Engineer: A loop methionine stands out at this site, with the binder's leucine and phenylalanine resting against it. It belongs to our target, a histidine triad (HIT) family protein from Kaistella.

Target sequence: MASIFTKIVKGEISAYVIAEDAENLAFLDAMPLVEGHTLVIPKEETDFIFDLESEAYKNLWAFAQKVAKKLEVAYPAKRIAVAVVGLEVPHAHIHLIPISKMEDMNFKNARLEFSEEEYKRIQQRIVNSEALNL

Starting minibinder, 94 residues: QSIFEAMKTVPPRYFFWVANQGQFEAERELKETDDPEEQALLREIIELFKALKASAAKRLASGGSFSSFSPEEERLYKKLVDAIDKYLEFKRKQ

Predicted structure:
């Protein structure tokens, strides 16, 4: 059975997409720790992130860097924390988490609830944030 | 396959990743109907999604895992599936 993230890549399940390139997708986490909590995934379904082919691995992290810069523009008072866990979905994913303090990225924290309108507003804020590409 | 059909077959460990989509779809459908029977079915679905998410949030806050449903979540999920089936049957008859 395809992973839930593969279903999102195929458009079978919607997501609040932040960014996309030929090999990678970024979208808002459905169980966010904080506003702007974003997942970055390769479109190719690989369980363990470190099993990705070398070029795909490099491209995933380069894409994650671009997404993190967009998040920094959207949330300028925050640091974008990065985590790889990989226990709940057998599809490689990078967490990008706008934090102000260490405990903001504690995965045992209560998760935030957003309305559909709030999710759309958060998505638009981030999508409309242009990072300098150098 | 509609998001409602998908919710009936999503493994427990993935349910809460997509629960918002199911709830938001039911909320959108509720805004677009004046039929009291359809409204009642959709309100039940919305409340069951909310109840499931509230239970999951409590378990997660206390260090729980989403690898399976809790006994309370199993009961609520069965009610959700039944409510979805009733709603889909109602729509099929329109």
């Amino acid at each position: 059975m395809a992973s839930i993230f593969t279903k999102i890549v195929k458009g079978e399940i919607s997501a609040y997409v932040i960014a996309e390139d030929a090999e990678n997708l970024a979208f808002l986490d459905a169980m966010p720790l904080v506003e702007g909590h974003t997942l970055v995934i390769p479109k190719e379904e690989t369980d363990f992130i470190f099993d990705l082919e070398s070029e795909a691995y490099k491209n995933l992290w380069a894409f994650a860097q671009k997404v993190a810069k967009k998040l920094e523009v959207a949330y300028p008072a925050k640091r974008i924390a990065v985590a790889v866990v990989g226990l709940e979905v057998p599809h490689a994913h990078i967490h990008l988490i706008p934090i102000s303090k260490m405990e903001d990225m504690n995965f045992k924290n209560a998760r935030l609830e957003f309305s559909e309108e709030e999710y759309k507003r958060i998505q638009q804020r981030i999508v409309n944030s242009e990072a300098l590409n150098l | 396959q509609s998001i409602f059909e998908a919710m009936k077959t999503v493994p427990p460990r993935y349910f809460f990743w997509v629960a918002n989509q199911g709830q938001f779809e039911a909320e959108r459908e509720l805004k677009e109907t004046d039929d009291p029977e359809e409204q009642a079915l959709l309100r039940e679905i919305i409340e069951l999604f909310k109840a499931l998410k509230a239970s999951a949030a409590k378990r997660l806050a206390s260090g729980g895992s989403f690898s399976s449903f809790s006994p309370e979540e199993e009961r609520l999920y069965k009610k959700l599936v039944d409510a979805i089936d009733k709603y889909l049957e109602f729509k099929r008859k329109q």

Analyst: The structures are computed, and every effect on binding is a prediction from how a model rates the interface, with nothing measured.

Engineer: What happens with Tyr14Phe, Gln21Lys and Phe24Tyr, all on the binder's second helix?

Analyst: The variant ranks far lower than the start. Originally, Tyr14 rests on target Ile4, Gln21 grazes target Ile13 and Ser14, and Phe24 lies against target Ser115, Glu116 and Tyr119. With one hydroxyl removed, another added and a new positive charge, the binder cannot be placed reliably.

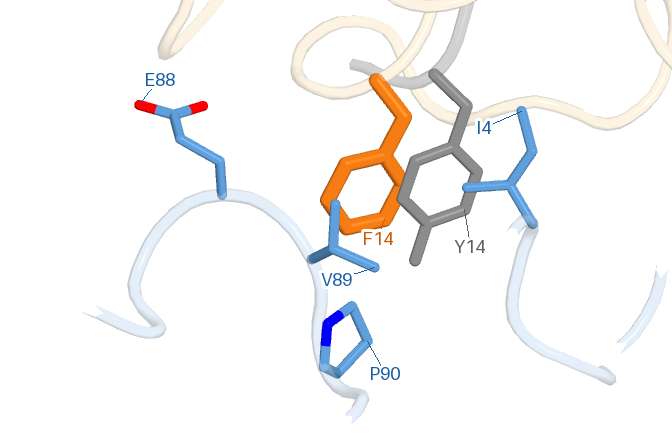
Tyr14Phe near target Ile4, Val89 and Pro90, with the old side chain gray, the new orange and target residues blue. Throughout, dashed lines are the polar contacts of just the one model drawn; the discussion ignores those that don't recur across predictions.

Engineer: How about Tyr14Leu and Phe24His, with Phe66Val in a binder loop?

Analyst: Far lower again. Large hydrophobic rings give way to smaller side chains, including where Phe66 meets target Met31, that loop methionine. Lost packing is plausible, but there is no dependable complex to inspect.

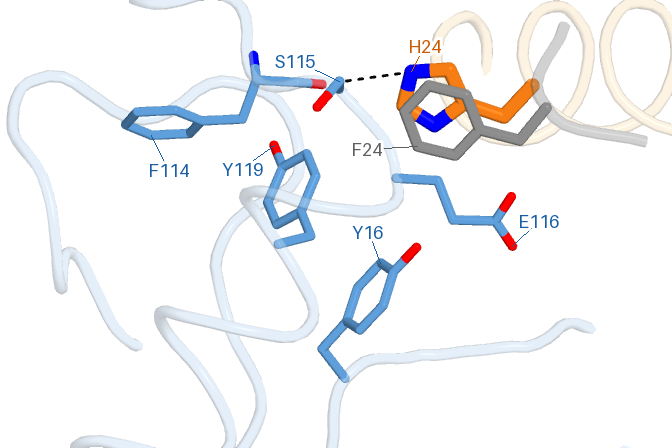
Phe24His beside target Tyr16, Glu116 and Tyr119.

Engineer: And Phe24Glu with Lys31His, further along the second helix?

Analyst: That ranks lower. Glu24 still touches target Glu116, but brings negative charges together and loses the ring's other contacts. His31 gives up the lysine's salt bridge to target Glu117. Both edits seem ill suited to this acidic patch.

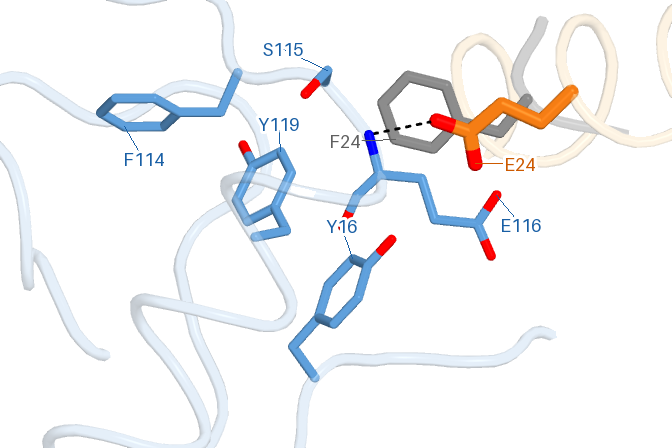
Phe24Glu beside target Ser115, Glu116 and Tyr119.

Engineer: What about Ala6Ile on the first helix, with Trp17His and Gln21Met on the second?

Analyst: This variant ranks far higher and becomes the incumbent, carrying all three edits forward. Ile6 reaches target Ile13, where alanine makes no lasting contact. His17 trades tryptophan's contacts with target Phe5, Ala30 and Leu39 for Met31 and Val89, while Met21 settles against target Ser14 and Tyr16. Elsewhere, binder Pro11 meets target Met1, binder Phe24 adds target Tyr16, and binder Arg13 hydrogen-bonds to the target's Glu88 backbone. Broader packing may explain the gain, though no edit can claim it alone.

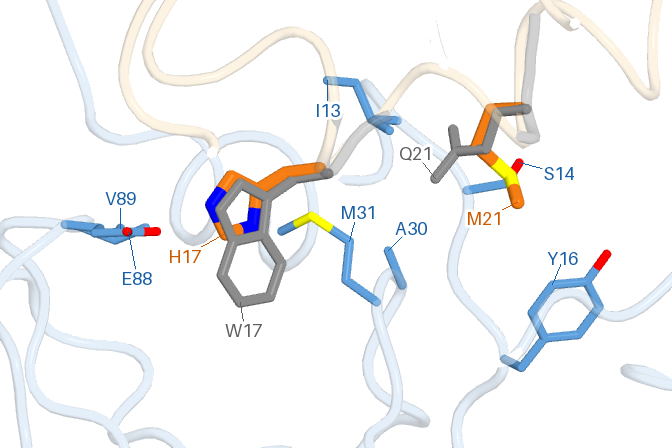
Trp17His and Gln21Met among target Ser14, Tyr16, Met31 and Val89.

Engineer: From there, what do Tyr14Ile and Phe24Thr do?

Analyst: They rank far lower. In the incumbent, Tyr14 covers target Ile4, Val89 and Pro90, and Phe24 spans target Tyr16 and Tyr119. Short, branched replacements may fill those spaces poorly, but their placement is uncertain.

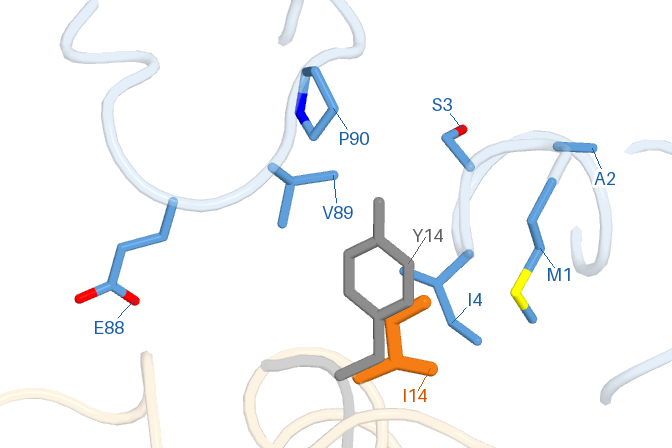
Tyr14Ile, laid onto the earlier design's pose, near target Ile4, Val89 and Pro90.

Engineer: Suppose we combine Ile6Ala, Lys53Leu on the third helix and Ser65Val in a loop?

Analyst: The result ranks much lower. Ala6 falls short of target Ile13, and uncharged Leu53 loses the salt bridge to target Glu113. Position 65 has no steady contact either way, although neighbouring Phe66 loses target Arg111.

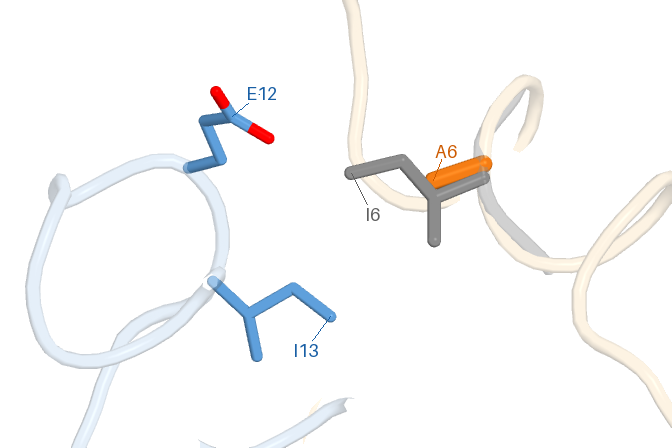
Ile6Ala beside target Glu12 and Ile13.

Engineer: How do His17Ala and Phe66Trp fare?

Analyst: They rank far below the incumbent. Ala17 leaves target Met31 and only brushes Val89 and its surroundings. Trp66 keeps target Met31 but exchanges Arg111 for Glu88. Binder Arg13 loses its hydrogen bond, and new contacts from binder Phe16 and Asn20 apparently cannot compensate.

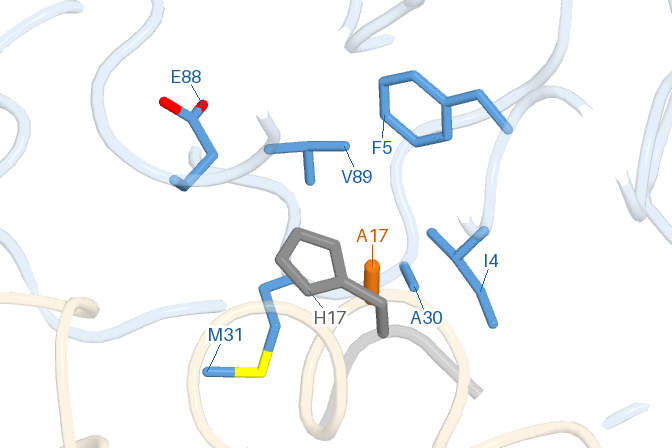
His17Ala among target Ala30, Met31 and Val89.

Engineer: What of Arg13Glu, Tyr14Trp and Phe24Ile?

Analyst: Together they rank lower. Glu13 cannot donate arginine's hydrogen bond to the target's Glu88 backbone, though Trp14 now supplies one and spreads over target Met1 through Ile4. Ile24 keeps target Glu116 and Tyr119 but loses Tyr16 and Ser115. The losses seem to outweigh the larger ring's reach.

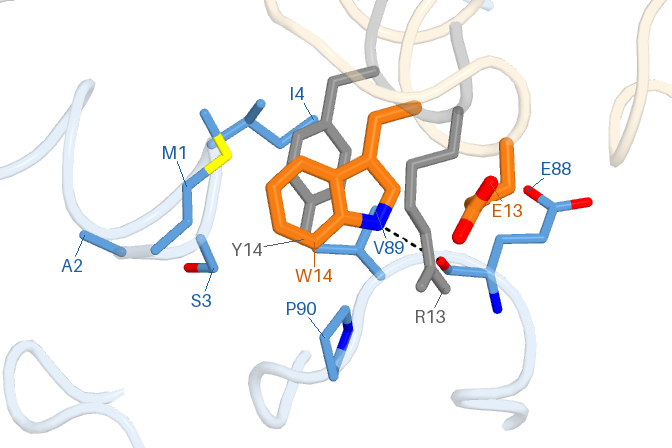
Tyr14Trp and Arg13Glu near target Met1, Ile4, Glu88 and Pro90.

Engineer: And Val18Tyr on the second helix, with Lys53Tyr and Leu60Ser on the third?

Analyst: That variant ranks far lower. Val18 fits against target Ile4 and Ile13, whereas tyrosine leaves Ile13 and reaches Phe5, Ile8 and Ala30. Binder His17 loses its packing, perhaps displaced by the bulk. Tyr53 replaces a salt bridge with packing and a hydrogen bond to the target's Leu112 backbone. Ser60 bonds to the target's Asn109 backbone, which leucine only skims. New contacts need not mean a better fit.

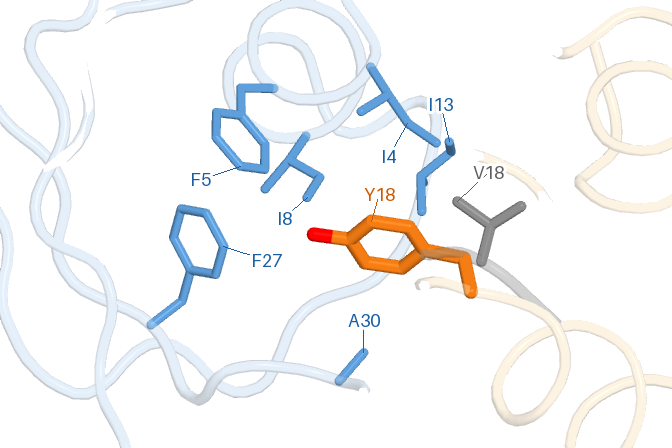
Val18Tyr among target Ile4, Phe5, Ile8, Ile13 and Ala30.

Engineer: Where do Phe24Trp and Lys53Ser land?

Analyst: Much lower, without a trustworthy pose. Tryptophan may fit poorly where phenylalanine meets target Tyr16 and Tyr119, and serine lacks the charge to pair with target Glu113.

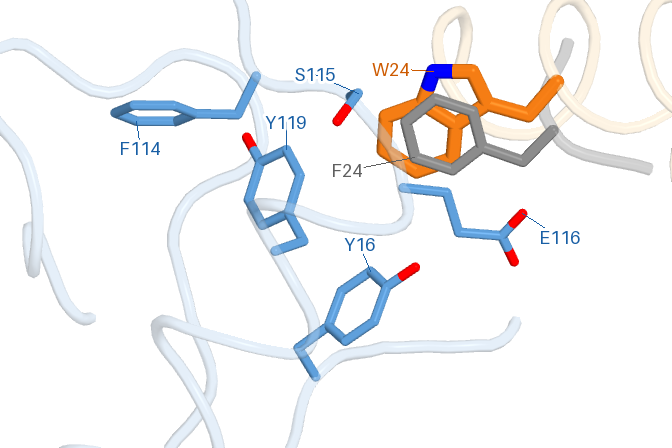
Phe24Trp beside target Tyr16, Glu116 and Tyr119.

Engineer: What if Phe66Trp comes with Arg28Lys, on the second helix?

Analyst: The pair ranks far lower. Arg28 lies against target Glu116 and forms a salt bridge with it, while the shorter lysine holds no steady contact despite its equal charge. Trp66 again swaps target Arg111 for Glu88. Either edit could be responsible.

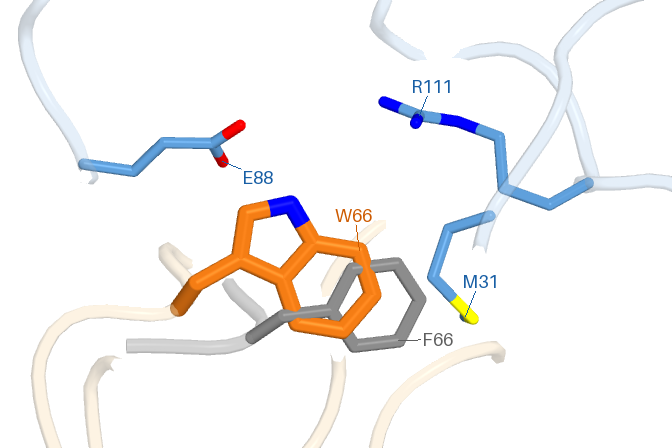
Phe66Trp near target Met31, Glu88 and Arg111.

Engineer: How about Tyr14Trp with Val18Met?

Analyst: It ranks far beneath the incumbent. Trp14 gains the start of the target chain but loses Val89, and Met18 keeps valine's partners. Those contacts explain little, but binder Arg13 loses its hydrogen bond and binder Phe66 leaves target Arg111, suggesting that the added bulk shifts the interface.

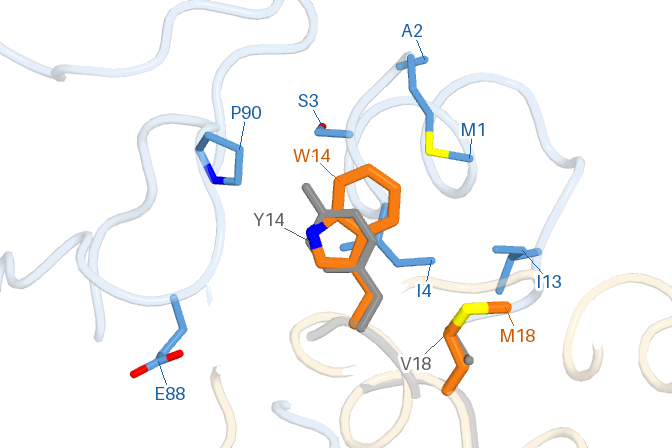
Tyr14Trp and Val18Met near target Met1, Ile4, Ile13 and Pro90.

Engineer: And Val18Leu, Asn20Ala and Arg28Ala, along the second helix?

Analyst: These also rank much lower. Leu18 still meets target Ile4 and Ile13, but the alanines remove polar links: Asn20's hydrogen bond to the target's Ala30 backbone and Arg28's salt bridge to target Glu116. Binder Pro11, Arg13 and Met21 lose contacts too.

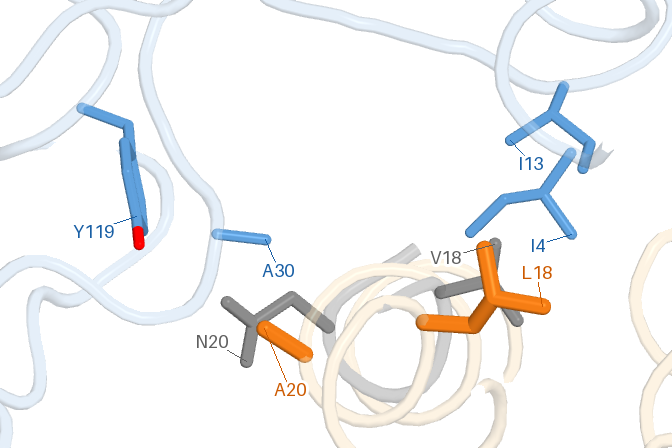
Val18Leu and Asn20Ala near target Ile4, Ile13, Ala30 and Tyr119.

Engineer: What comes of Phe16Val, Phe24Leu and Lys31Tyr?

Analyst: A far lower ranking. Phe16 only grazes target Ala30 and Met31, but the other edits remove the ring against target Tyr119 and the charge facing target Glu117. The modelled placement is too uncertain to show what replaces them.

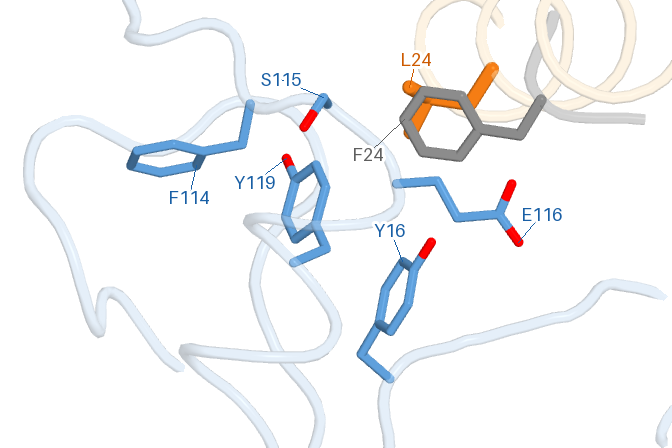
Phe24Leu beside target Tyr16, Glu116 and Tyr119.

Engineer: What about Pro11Tyr in a binder loop, with Met21Gln and Lys31Ile?

Analyst: It ranks about level, and the incumbent stays. Tyr11 loses target Met1, and Ile31 loses the salt bridge to target Glu117. Gln21 replaces methionine's packing with hydrogen bonds to target Ser14, and binder Asn20 gains one to target Tyr119. These gains may offset the losses, or the lost contacts may matter little.

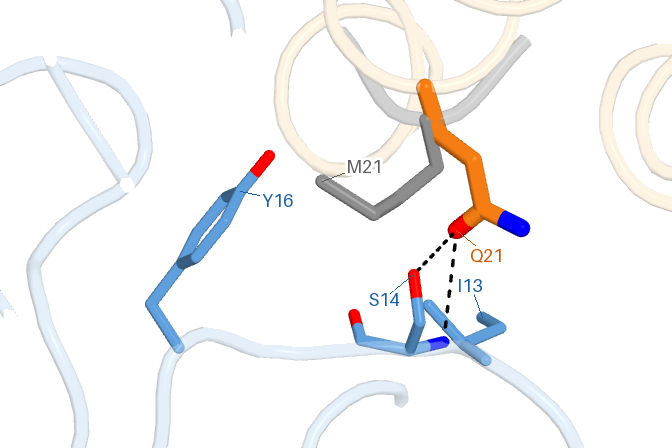
Met21Gln beside target Ile13, Ser14 and Tyr16.

Engineer: How does Thr9Glu, on the first helix, do with Tyr14Glu?

Analyst: The variant ranks higher, so both edits pass into a new incumbent. Glu9 reaches target Met1, where threonine has no stable contact. Glu14 retains tyrosine's packing against target Ile4, Val89 and Pro90 and adds a hydrogen bond to the Ile4 backbone. A carboxylate suits the free backbone amides at the start of a helix, which may help here. Binder Ile6, Val10 and Phe16 also gain contacts, and the edits' contributions cannot be separated.

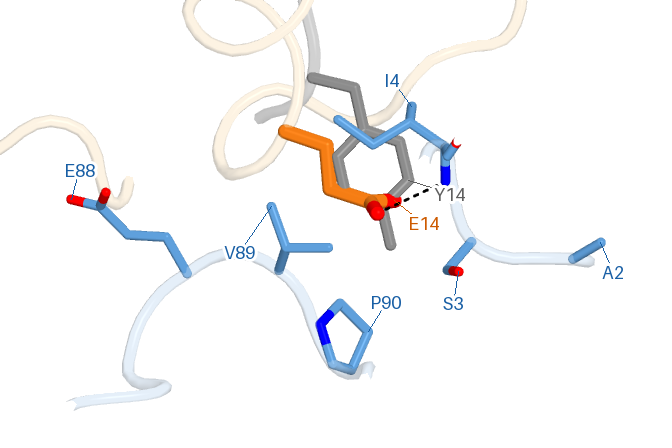
Tyr14Glu near target Ser3, Ile4, Val89 and Pro90.

Engineer: And Ile3Val on the first helix, Glu14Lys, and Ser67Met in a loop?

Analyst: They rank far lower, with no reliable arrangement. In the incumbent, Ile3 touches target Ile13 and Ser67 skims target Glu88. Lysine reverses the charge at position 14 and cannot accept the backbone hydrogen bond, a plausible but unproven cause.

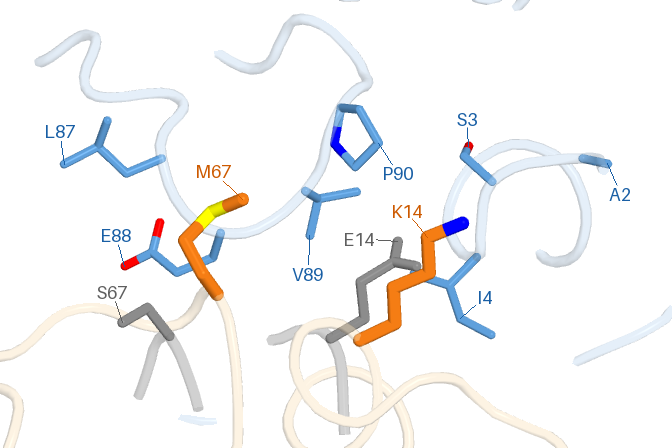
Glu14Lys and Ser67Met near target Ile4, Glu88 and Pro90.

Engineer: What happens with Glu9Asp and His17Gly?

Analyst: That ranks lower. The shorter Asp9 scarcely reaches target Met1. His17 in this incumbent nestles against target Met31, Glu88 and Val89 and hydrogen-bonds to Glu88. Glycine gives all that up and may loosen the helix. Binder Phe66 also loses its backbone hydrogen bond to target Glu88.

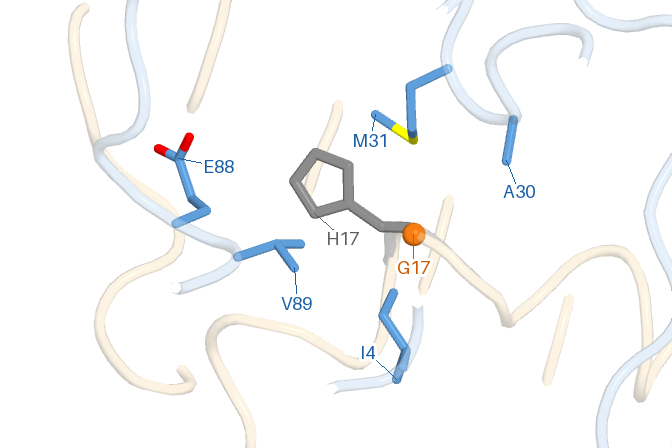
His17Gly among target Met31, Glu88 and Val89.

Engineer: How do Arg13Gln, Val18Leu and Lys31Arg compare?

Analyst: They rank far below the incumbent. Gln13 touches target Glu88 without arginine's hydrogen bond, Leu18 keeps valine's partners, and Arg31 moves the salt bridge from target Glu117 to Glu116. Binder Met21 and Phe24 lose some packing, possibly because the larger leucine nudges their helix.

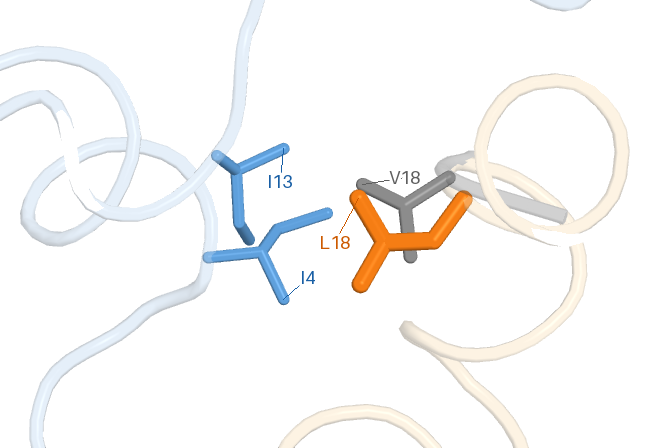
Val18Leu beside target Ile4 and Ile13.

Engineer: Which design is best overall?

Analyst: The incumbent carrying Ala6Ile, Thr9Glu, Tyr14Glu, Trp17His and Gln21Met. It ranks far higher than the start, and its interface is predicted with confidence.

Final sequence: QSIFEIMKEVPPREFFHVANMGQFEAERELKETDDPEEQALLREIIELFKALKASAAKRLASGGSFSSFSPEEERLYKKLVDAIDKYLEFKRKQ

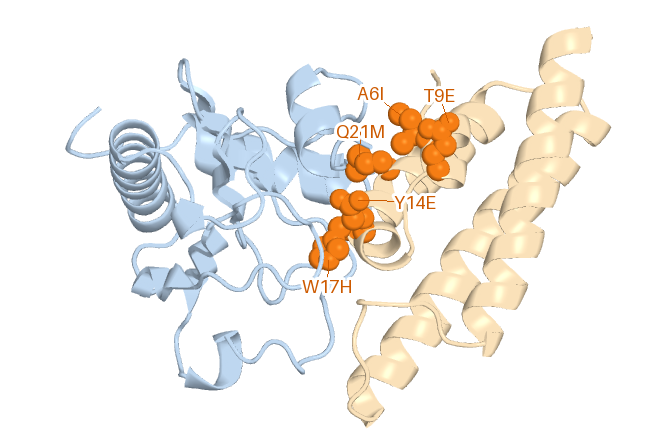
The final complex, with the target pale blue, the binder pale orange and side chains differing from the start as orange spheres.

Engineer: So what does this target want from a binder?

Analyst: The predictions favor an interface carried by the second helix, though edits always come in groups, so each preference is an inference. For packing, they favor binder Ile6 against target Ile13, compact Val18 against target Ile4 and Ile13, Phe24 against target Tyr16 and Tyr119, and Phe66 against target Met31. For polar contacts, they favor a donor such as Arg13 at the target's Glu88 backbone, an acceptor such as Glu14 at its Ile4 backbone, and a modest polar ring, His17, between its Met31 and Glu88. Binder Arg28 and Lys53 complement target Glu116 and Glu113.

Binder positions 11, 21 and 31 appear more forgiving. The predictions argue against replacing Phe24 or Phe66, enlarging Val18, shrinking His17, putting hydrophobic or positive side chains at 14, and giving up the polar links of Arg13, Arg28 and Lys53.